# Fitting a minibinder to PqqD

The target is coenzyme PQQ synthesis protein D (PqqD) from Actinomycetes: MRVHASPGVSAAILADGSLVLTSELTGSNYQYSSVNAAMWIALRQHGGDCDAAANMLAVVWGADPVNARADMEMWAEELCDAGLVHIGC

The starting design is an 88-residue minibinder: NERKEELIKEFKEVVKEKYEKEYEEIAEKNDGGGSSYDRIRNIYVFMMDAADVIVEMILEQNLSDEQEEKKIAAIPNMFYAVLKKKRQ

Modelled complex:
Amino acid sequence: MRVHASPGVSAAILADGSLVLTSELTGSNYQYSSVNAAMWIALRQHGGDCDAAANMLAVVWGADPVNARADMEMWAEELCDAGLVHIGC
Amino acid sequence: NERKEELIKEFKEVVKEKYEKEYEEIAEKNDGGGSSYDRIRNIYVFMMDAADVIVEMILEQNLSDEQEEKKIAAIPNMFYAVLKKKRQ
């Protein structure tokens, strides 16, 4: 699974570590937790590769890689449903 | 570009300083296992590897230099704070 920001989407990390995704095309503004900010950074670091990003985060948090991949994919699908990313769709 | 590389260097210095403080905290409590030291090291490695991406995201916001420096200081603290909240 590869995940890329949809056209017109921008990302900001706030001072409290939360992630804000804004779509200029839809006018939507979504705020996510610092855990999601780490996911976004890891995805961008790995060219949108969910498996590589999730494996990196599993090491960082000391978490089960299977669970980390499931969380990443669930969040990526939420972002896709919101029009913020595209998933090889 | 020169500003991006300057911010990356500063970000890495902040990450190193925060890592050293976290290391000292575990050592002072004398109840850190090997996994506690591994976790703070793994966060250090993540942020050092992702420094380019994090600085790029900051620069894309078109902030003042002062606001950029504020985010450089805040982001490493945030990642280590998440680790502390997930501890049981």

The site on PqqD combines a strand region around A11, A12 and I13 with a helical surface. That surface offers hydrophobic I41, M56, L57, V60 and W61, along with polar R44 and Q45. The binder covers it with helices 2 and 3.

Every structure and binding effect here is a computed prediction, not a laboratory measurement. Each variant is built on, and compared with, the best binder so far, called the working design.

## Helix 2 around the target's R44

What happens to binding when the binder carries V53A, I54L, E56M and E60N? It is predicted to deteriorate sharply. In the starting helix 2, V53 and I54 rest on target I41, while E56 and E60 form salt bridges with target R44. The variant has no reliable modelled placement, so its contacts cannot explain the loss.

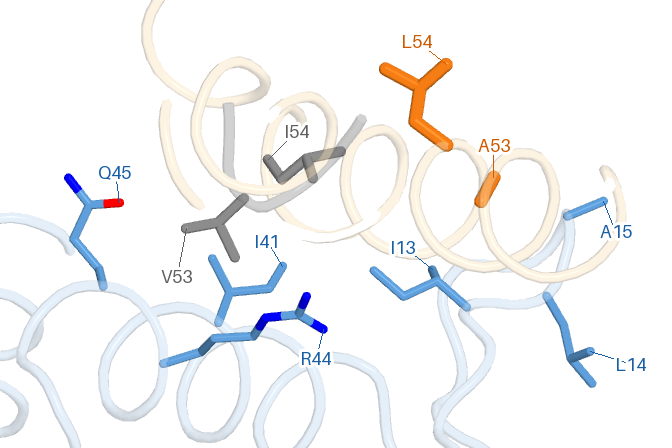
V53A and I54L, laid onto the earlier design's pose near target I13, I41 and R44, with old side chains gray, new ones orange and target residues blue. Throughout, dashed lines are the polar contacts of just the one model drawn; the description keeps to bonds found in a majority of the models.

Is complex formation favoured or disfavoured by E60A and K86E? Neither, in the prediction. Alanine gives up the salt bridge from position 60 to target R44, while position 86 on helix 3 shifts from grazing target V35 to grazing W61. That bridge looks dispensable, though new contacts elsewhere may compensate.

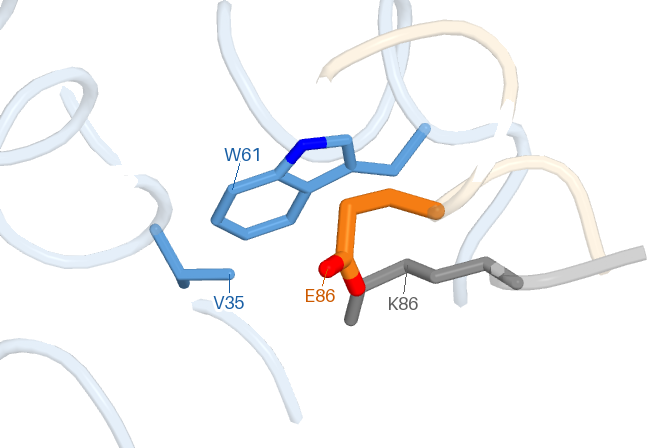
K86E beside target V35 and W61.

What's the predicted effect of M57W and E60Y on binding? Strongly negative. The binder's M57 lies against target I13 and W40, and E60 pairs with target R44. Two large rings may overcrowd this stretch, but there is no dependable pose to confirm it.

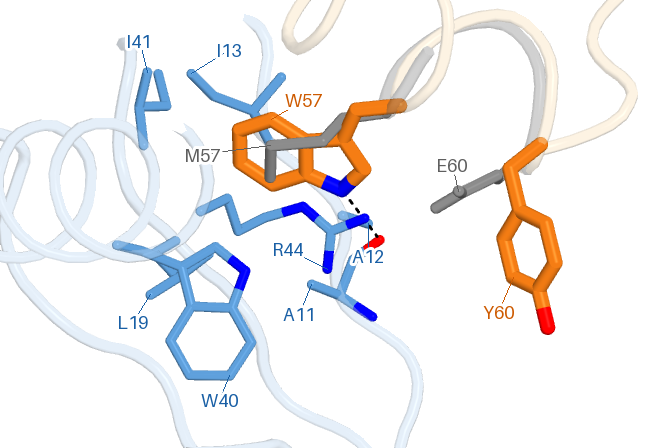
M57W and E60Y near target I13, W40 and R44.

With I43R and M57Q, does the binder become less sticky? Yes, it is predicted to. On helix 2, position 43 loses its packing against target W61, and glutamine at 57 only skims target I13 and W40. Polar side chains probably suit these greasy surfaces poorly, though either substitution could be responsible.

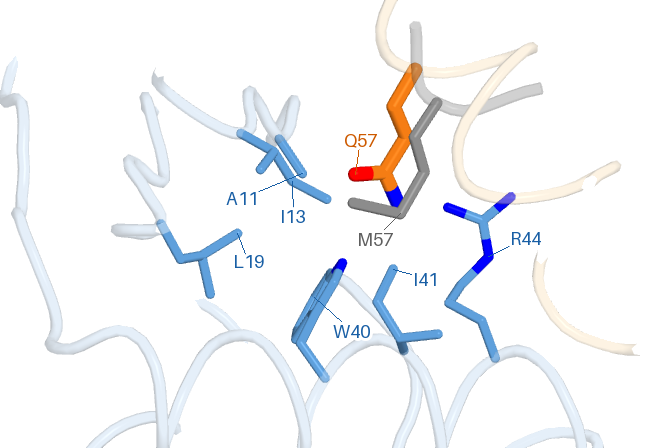
M57Q with target A11, I13, W40 and I41.

## Across the hydrophobic face

How does binding respond to E60D and I75A? It is expected to stay level. The shorter aspartate loses the bridge to target R44, and alanine at 75 on helix 3 no longer holds target I13. The binder's F79 picks up contact with I13, which may cushion the change.

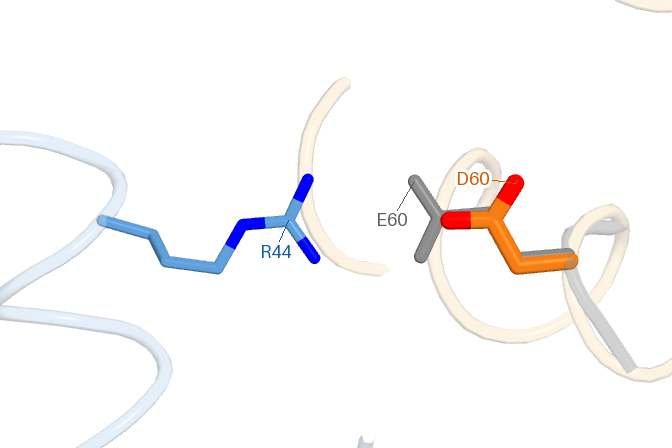
E60D and target R44.

Do N42H and V82Y favour or disfavour the complex? Its modelled formation is essentially unaffected. On helix 2, position 42 trades a hydrogen bond to the backbone of target V59 for packing against that residue. On helix 3, position 82 moves from target W61 to S34. The new contacts seem to roughly replace the old.

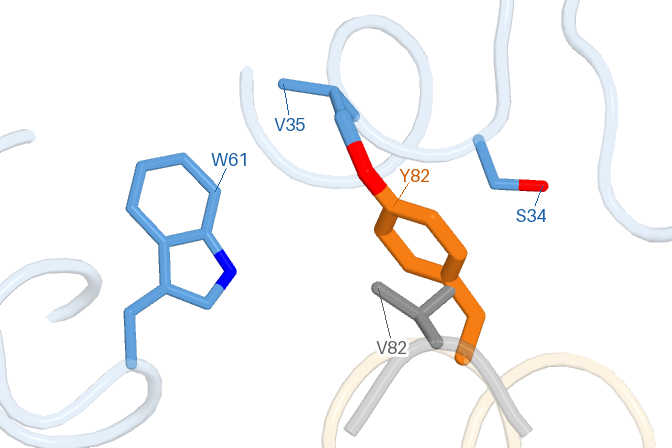
V82Y near target S34, V35 and W61.

What's the effect of R39L, N42H, I43A and F46H? Strongly negative, by prediction. The binder's F46, on helix 2, nestles among target I41, M56, L57 and V60, but histidine keeps only M56 and V60. Alanine at 43 loses target W61, histidine at 42 lies against target V59 and V60, and leucine at 39 makes only glancing contact. A polar ring in a hydrophobic pocket is a plausible cost, though it is not tested alone.

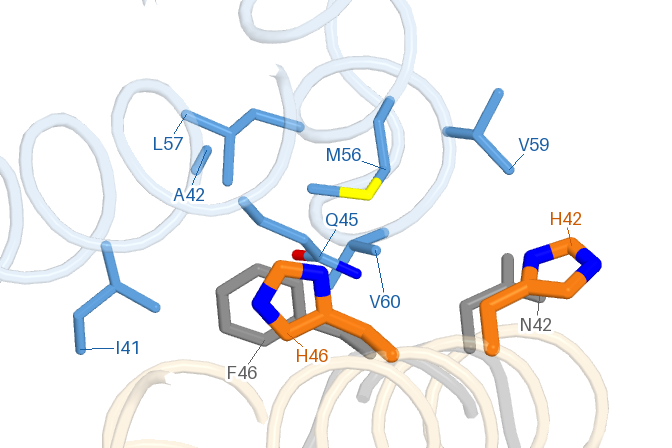
F46H and N42H with target I41, M56, L57, V59 and V60.

Do A50F, I54G, I75M and F79W make the binder less sticky? Yes, much less in the prediction. The larger residues all find contacts: position 50 with target I41 and Q45, 75 with I13, and 79 with I13 and I41, though no longer A38. Glycine at 54 loses target I41 and may also loosen helix 2, since it is a poor helix former.

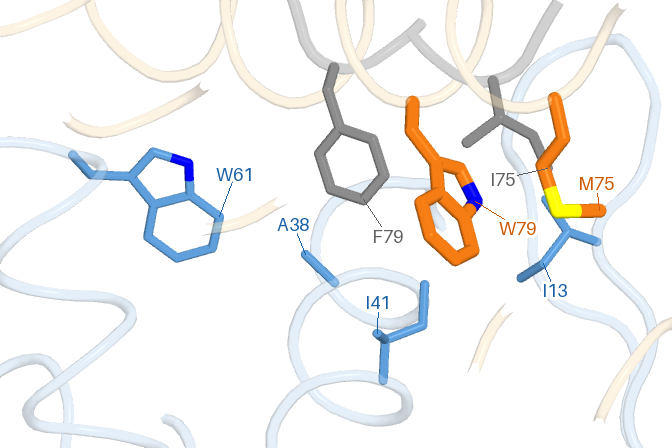
F79W and I75M near target I13, A38 and I41.

What happens to binding with F46W, A50R, Q61V and F79Y? Predicted binding deteriorates badly. Tryptophan keeps the contacts of position 46 and adds target A38, arginine hydrogen-bonds to target H46, valine stays on target A12, and tyrosine bonds to the backbone of target G17. These contacts do not explain the loss, although crowding or buried polar groups might.

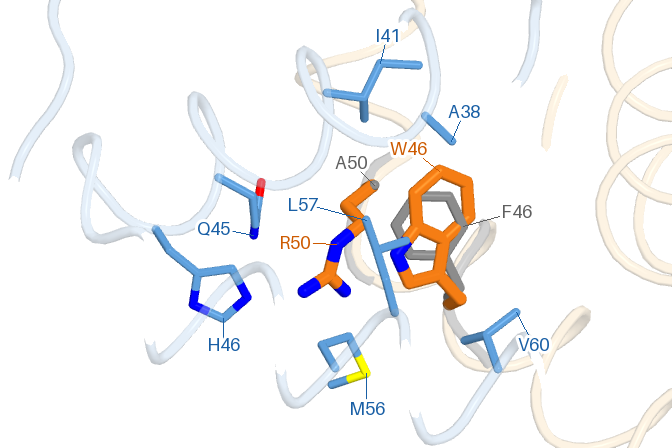
F46W and A50R with target I41, Q45, H46 and M56.

## Along the target's strand

Is complex formation favoured or disfavoured by K71T and M78A? Favoured, in the prediction, and this becomes the working design. Both helix 3 side chains shrink. Position 71 gives up its hydrogen bond to the backbone of target I13, and 78 shifts from target G17 to D16. The binder's loop residue Q61 now bonds to the I13 backbone, while its F79 gains target I13 and S34. The smaller pair may let the binder settle against the strand.

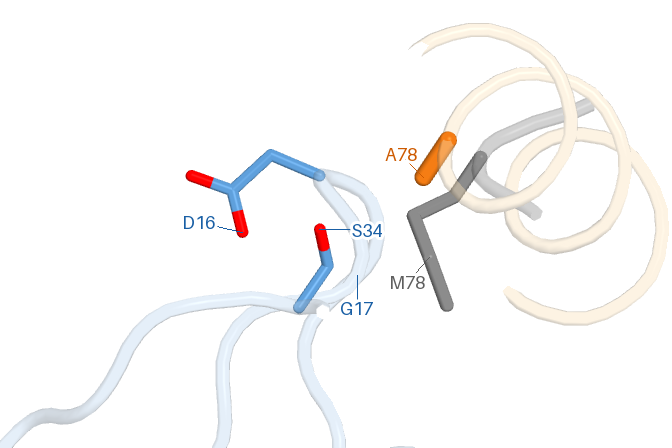
M78A beside target D16, G17 and S34.

What's the computed effect of E60N? Positive, and it is carried forward. Asparagine exchanges the salt bridge with target R44 for a hydrogen bond to the backbone of target A11. The binder's M57 also gains target A11 and A12, plus a backbone-to-backbone bond with I13. Since the variants with alanine or aspartate here stay level, the benefit probably comes from engaging the strand more than from dropping the bridge. E60N also appears in the unsuccessful first variant, so its company matters.

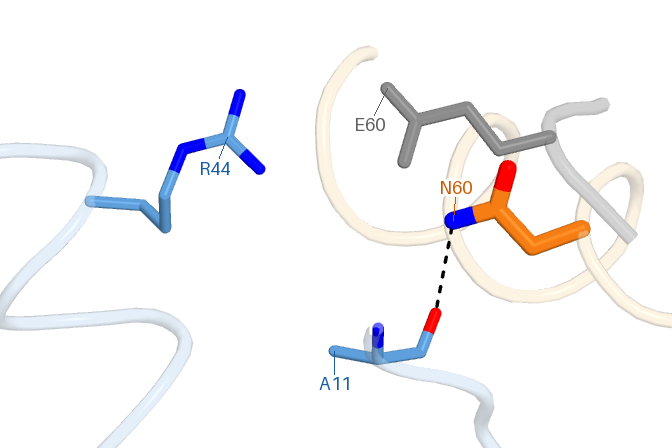
E60N with target A11 and R44.

With I54L, M57I, A74L and I75M, is the binder less sticky? Yes, it is predicted to be far less so. Positions 54, 74 and 75 keep their partners, but isoleucine at 57 loses target A11, W40, I41 and the backbone bond to I13. The binder's N60 loses its hydrogen bond too. Branching close to the backbone may fit poorly at 57.

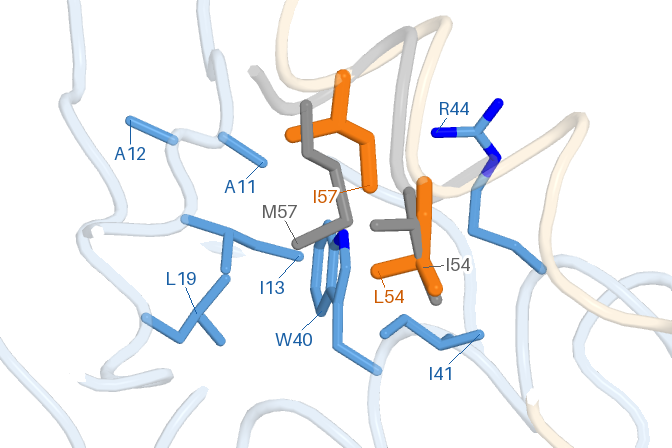
M57I and I54L near target A11, I13, W40 and I41.

## The helical pocket and the rim

What happens when the binder carries R39E and F46M? Binding is expected to deteriorate. Position 39 only brushes the target either way. Methionine at 46 retains target M56 and V60 but loses A38, I41 and L57, suggesting that a flexible chain fills this pocket less well than a flat ring.

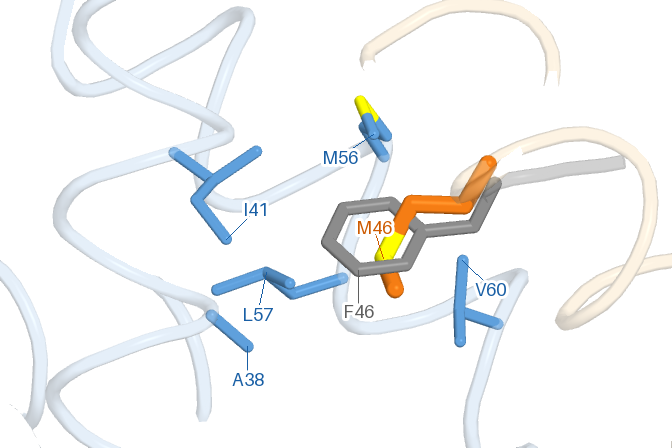
F46M among target A38, I41, M56, L57 and V60.

Do I54T, E56K, A78V and K86A favour the complex? No, they are predicted to disfavour it. Threonine has little hold on target I41, and lysine removes the remaining salt bridge to target R44, possibly adding repulsion. Valine at 78 stays on target D16, while alanine at 86 loses target W61. Several losses could contribute.

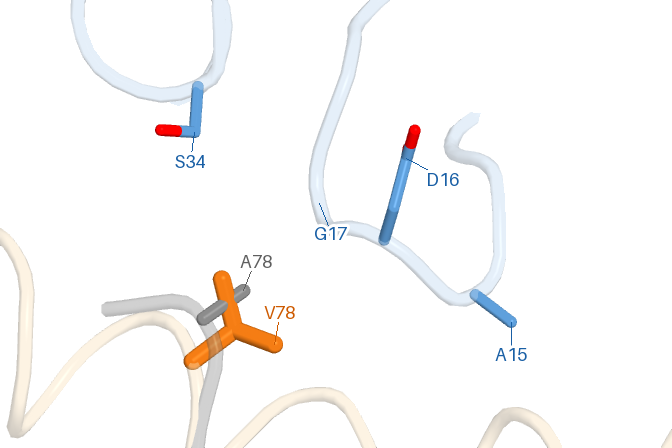
A78V near target A15, D16 and G17.

What's the modelled effect of D49N, Q61W, A78R and V82L? Neutral. Position 49 bonds to target Q45 through its backbone, so that link survives. Tryptophan loses the hydrogen bond to target I13 but reaches L14 and V20, arginine adds target G17, and leucine adds target S34. These positions appear to accept bulk without a net gain.

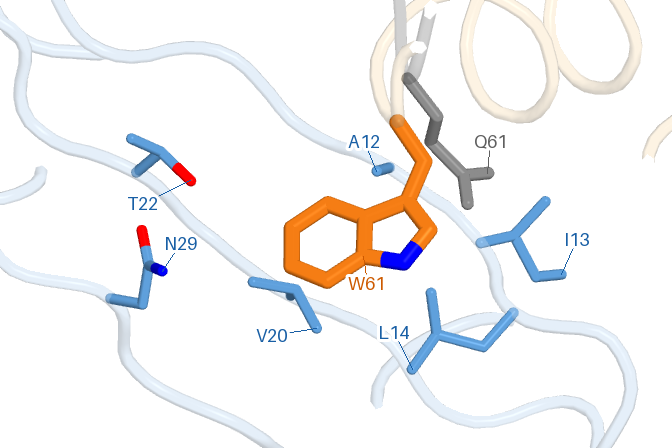
Q61W with target A12, I13, L14 and V20.

Does the binder lose stickiness with F46M, V53E, Q61T and I75Y? Yes, according to the prediction. Methionine shifts away from target A38 and V60 toward A42 and Q45, glutamate loses target I41, and threonine loses the hydrogen bond to target I13. Tyrosine keeps I13 and adds target G17, but the bridge from binder E56 to target R44 also disappears.

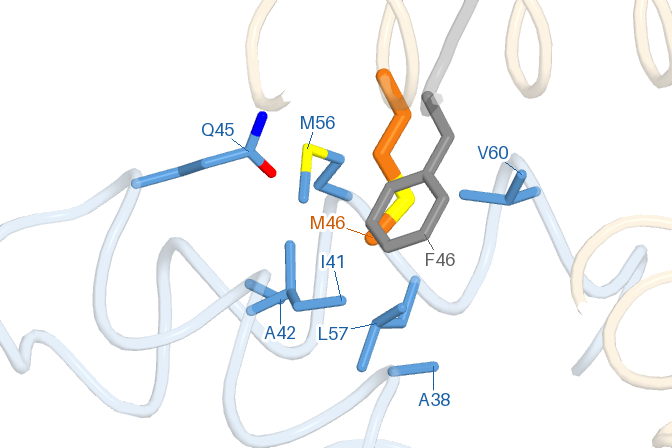
F46M with target I41, A42, Q45, M56 and L57.

How does binding fare with F46L and T71I? It is predicted to weaken. Position 71 stays against target A15, whereas leucine at 46 merely grazes target I41 and M56. An underfilled pocket is the likelier cause, suggesting that hydrophobicity alone is not enough there.

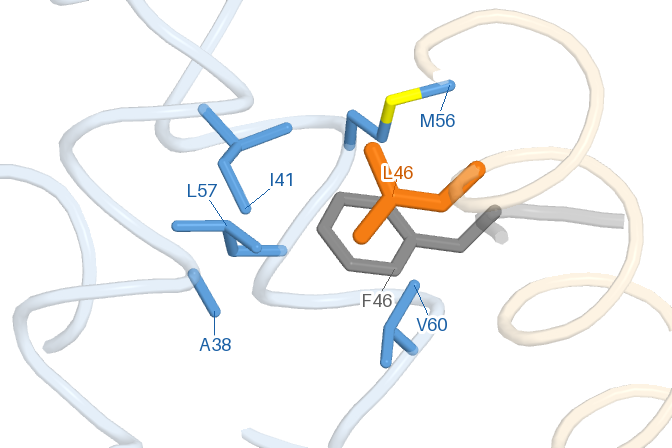
F46L among target A38, I41, M56, L57 and V60.

## The length of helix 2

Is complex formation favoured or disfavoured by N42M? Neither, as computed. Methionine replaces the hydrogen bond to the backbone of target V59 with packing, much as histidine does. That bond appears replaceable.

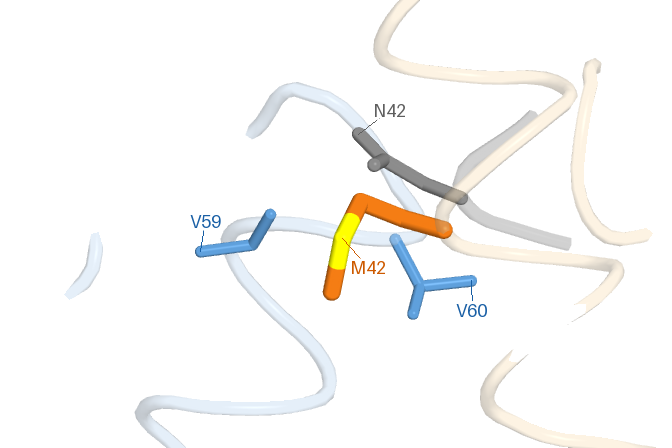
N42M beside target V59 and V60.

What's the predicted effect of R39K, A50T, V53I and M57L? Positive, and all four are kept. Threonine at 50 adds target I41, and isoleucine at 53 adds target Q45. Leucine at 57 preserves methionine's contacts, including the backbone bond to target I13, while lysine at 39 stays peripheral. A snugger fit may outweigh the contacts lost by binder D49 and K86, but no single substitution can take the credit.

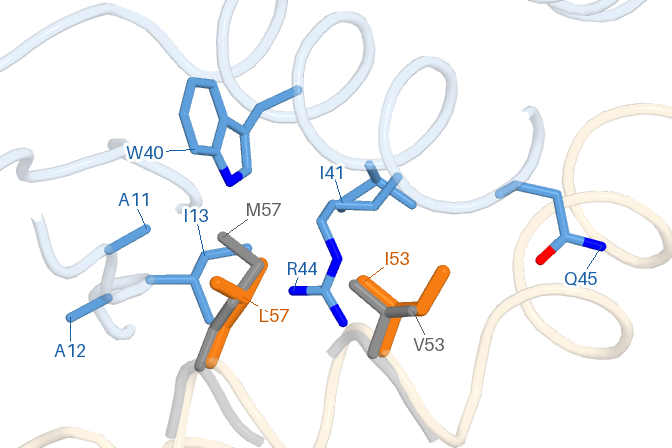
M57L and V53I with target I13, W40, I41, R44 and Q45.

## What PqqD wants from a binder

The best design carries R39K, A50T, V53I, M57L, E60N, K71T and M78A. It has a confidently modelled interface and is predicted to bind far better than the start.

Its sequence is: NERKEELIKEFKEVVKEKYEKEYEEIAEKNDGGGSSYDKIRNIYVFMMDTADIIVELILNQNLSDEQEEKTIAAIPNAFYAVLKKKRQ

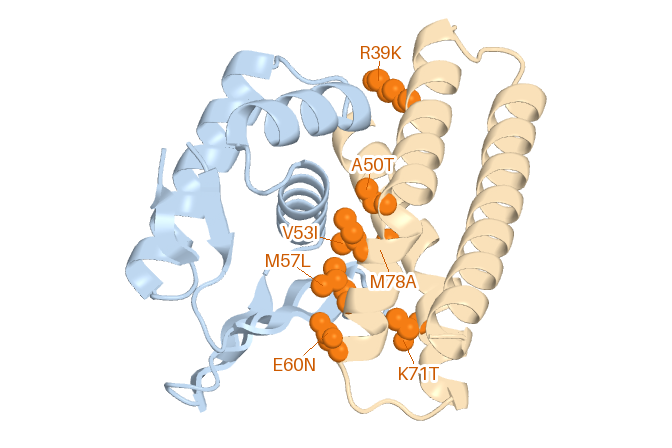
The whole final complex, with the target pale blue, the binder pale orange and side chains that differ from the start as orange spheres.

The predictions favour a closely fitted helix 2. Phenylalanine at binder position 46 fills the pocket formed by target A38, I41, M56, L57 and V60, and every variant that replaces it fares worse, though always alongside other substitutions. Binder T50, I53 and I54 cover target I41, while I43 meets target W61 and E56 pairs with target R44.

At the target's strand, they favour leucine or methionine at binder position 57, with N60 and Q61 offering hydrogen bonds to the target's backbone. On helix 3, the small pair T71 and A78 does well, with I75 and F79 covering target I13. Positions 42 and 82 appear more forgiving.

The variants suggest avoiding polar, bulky aromatic or beta-branched residues at 57, glycine or threonine at 54, loss of the acid at 56, and several large side chains added to the centre at once.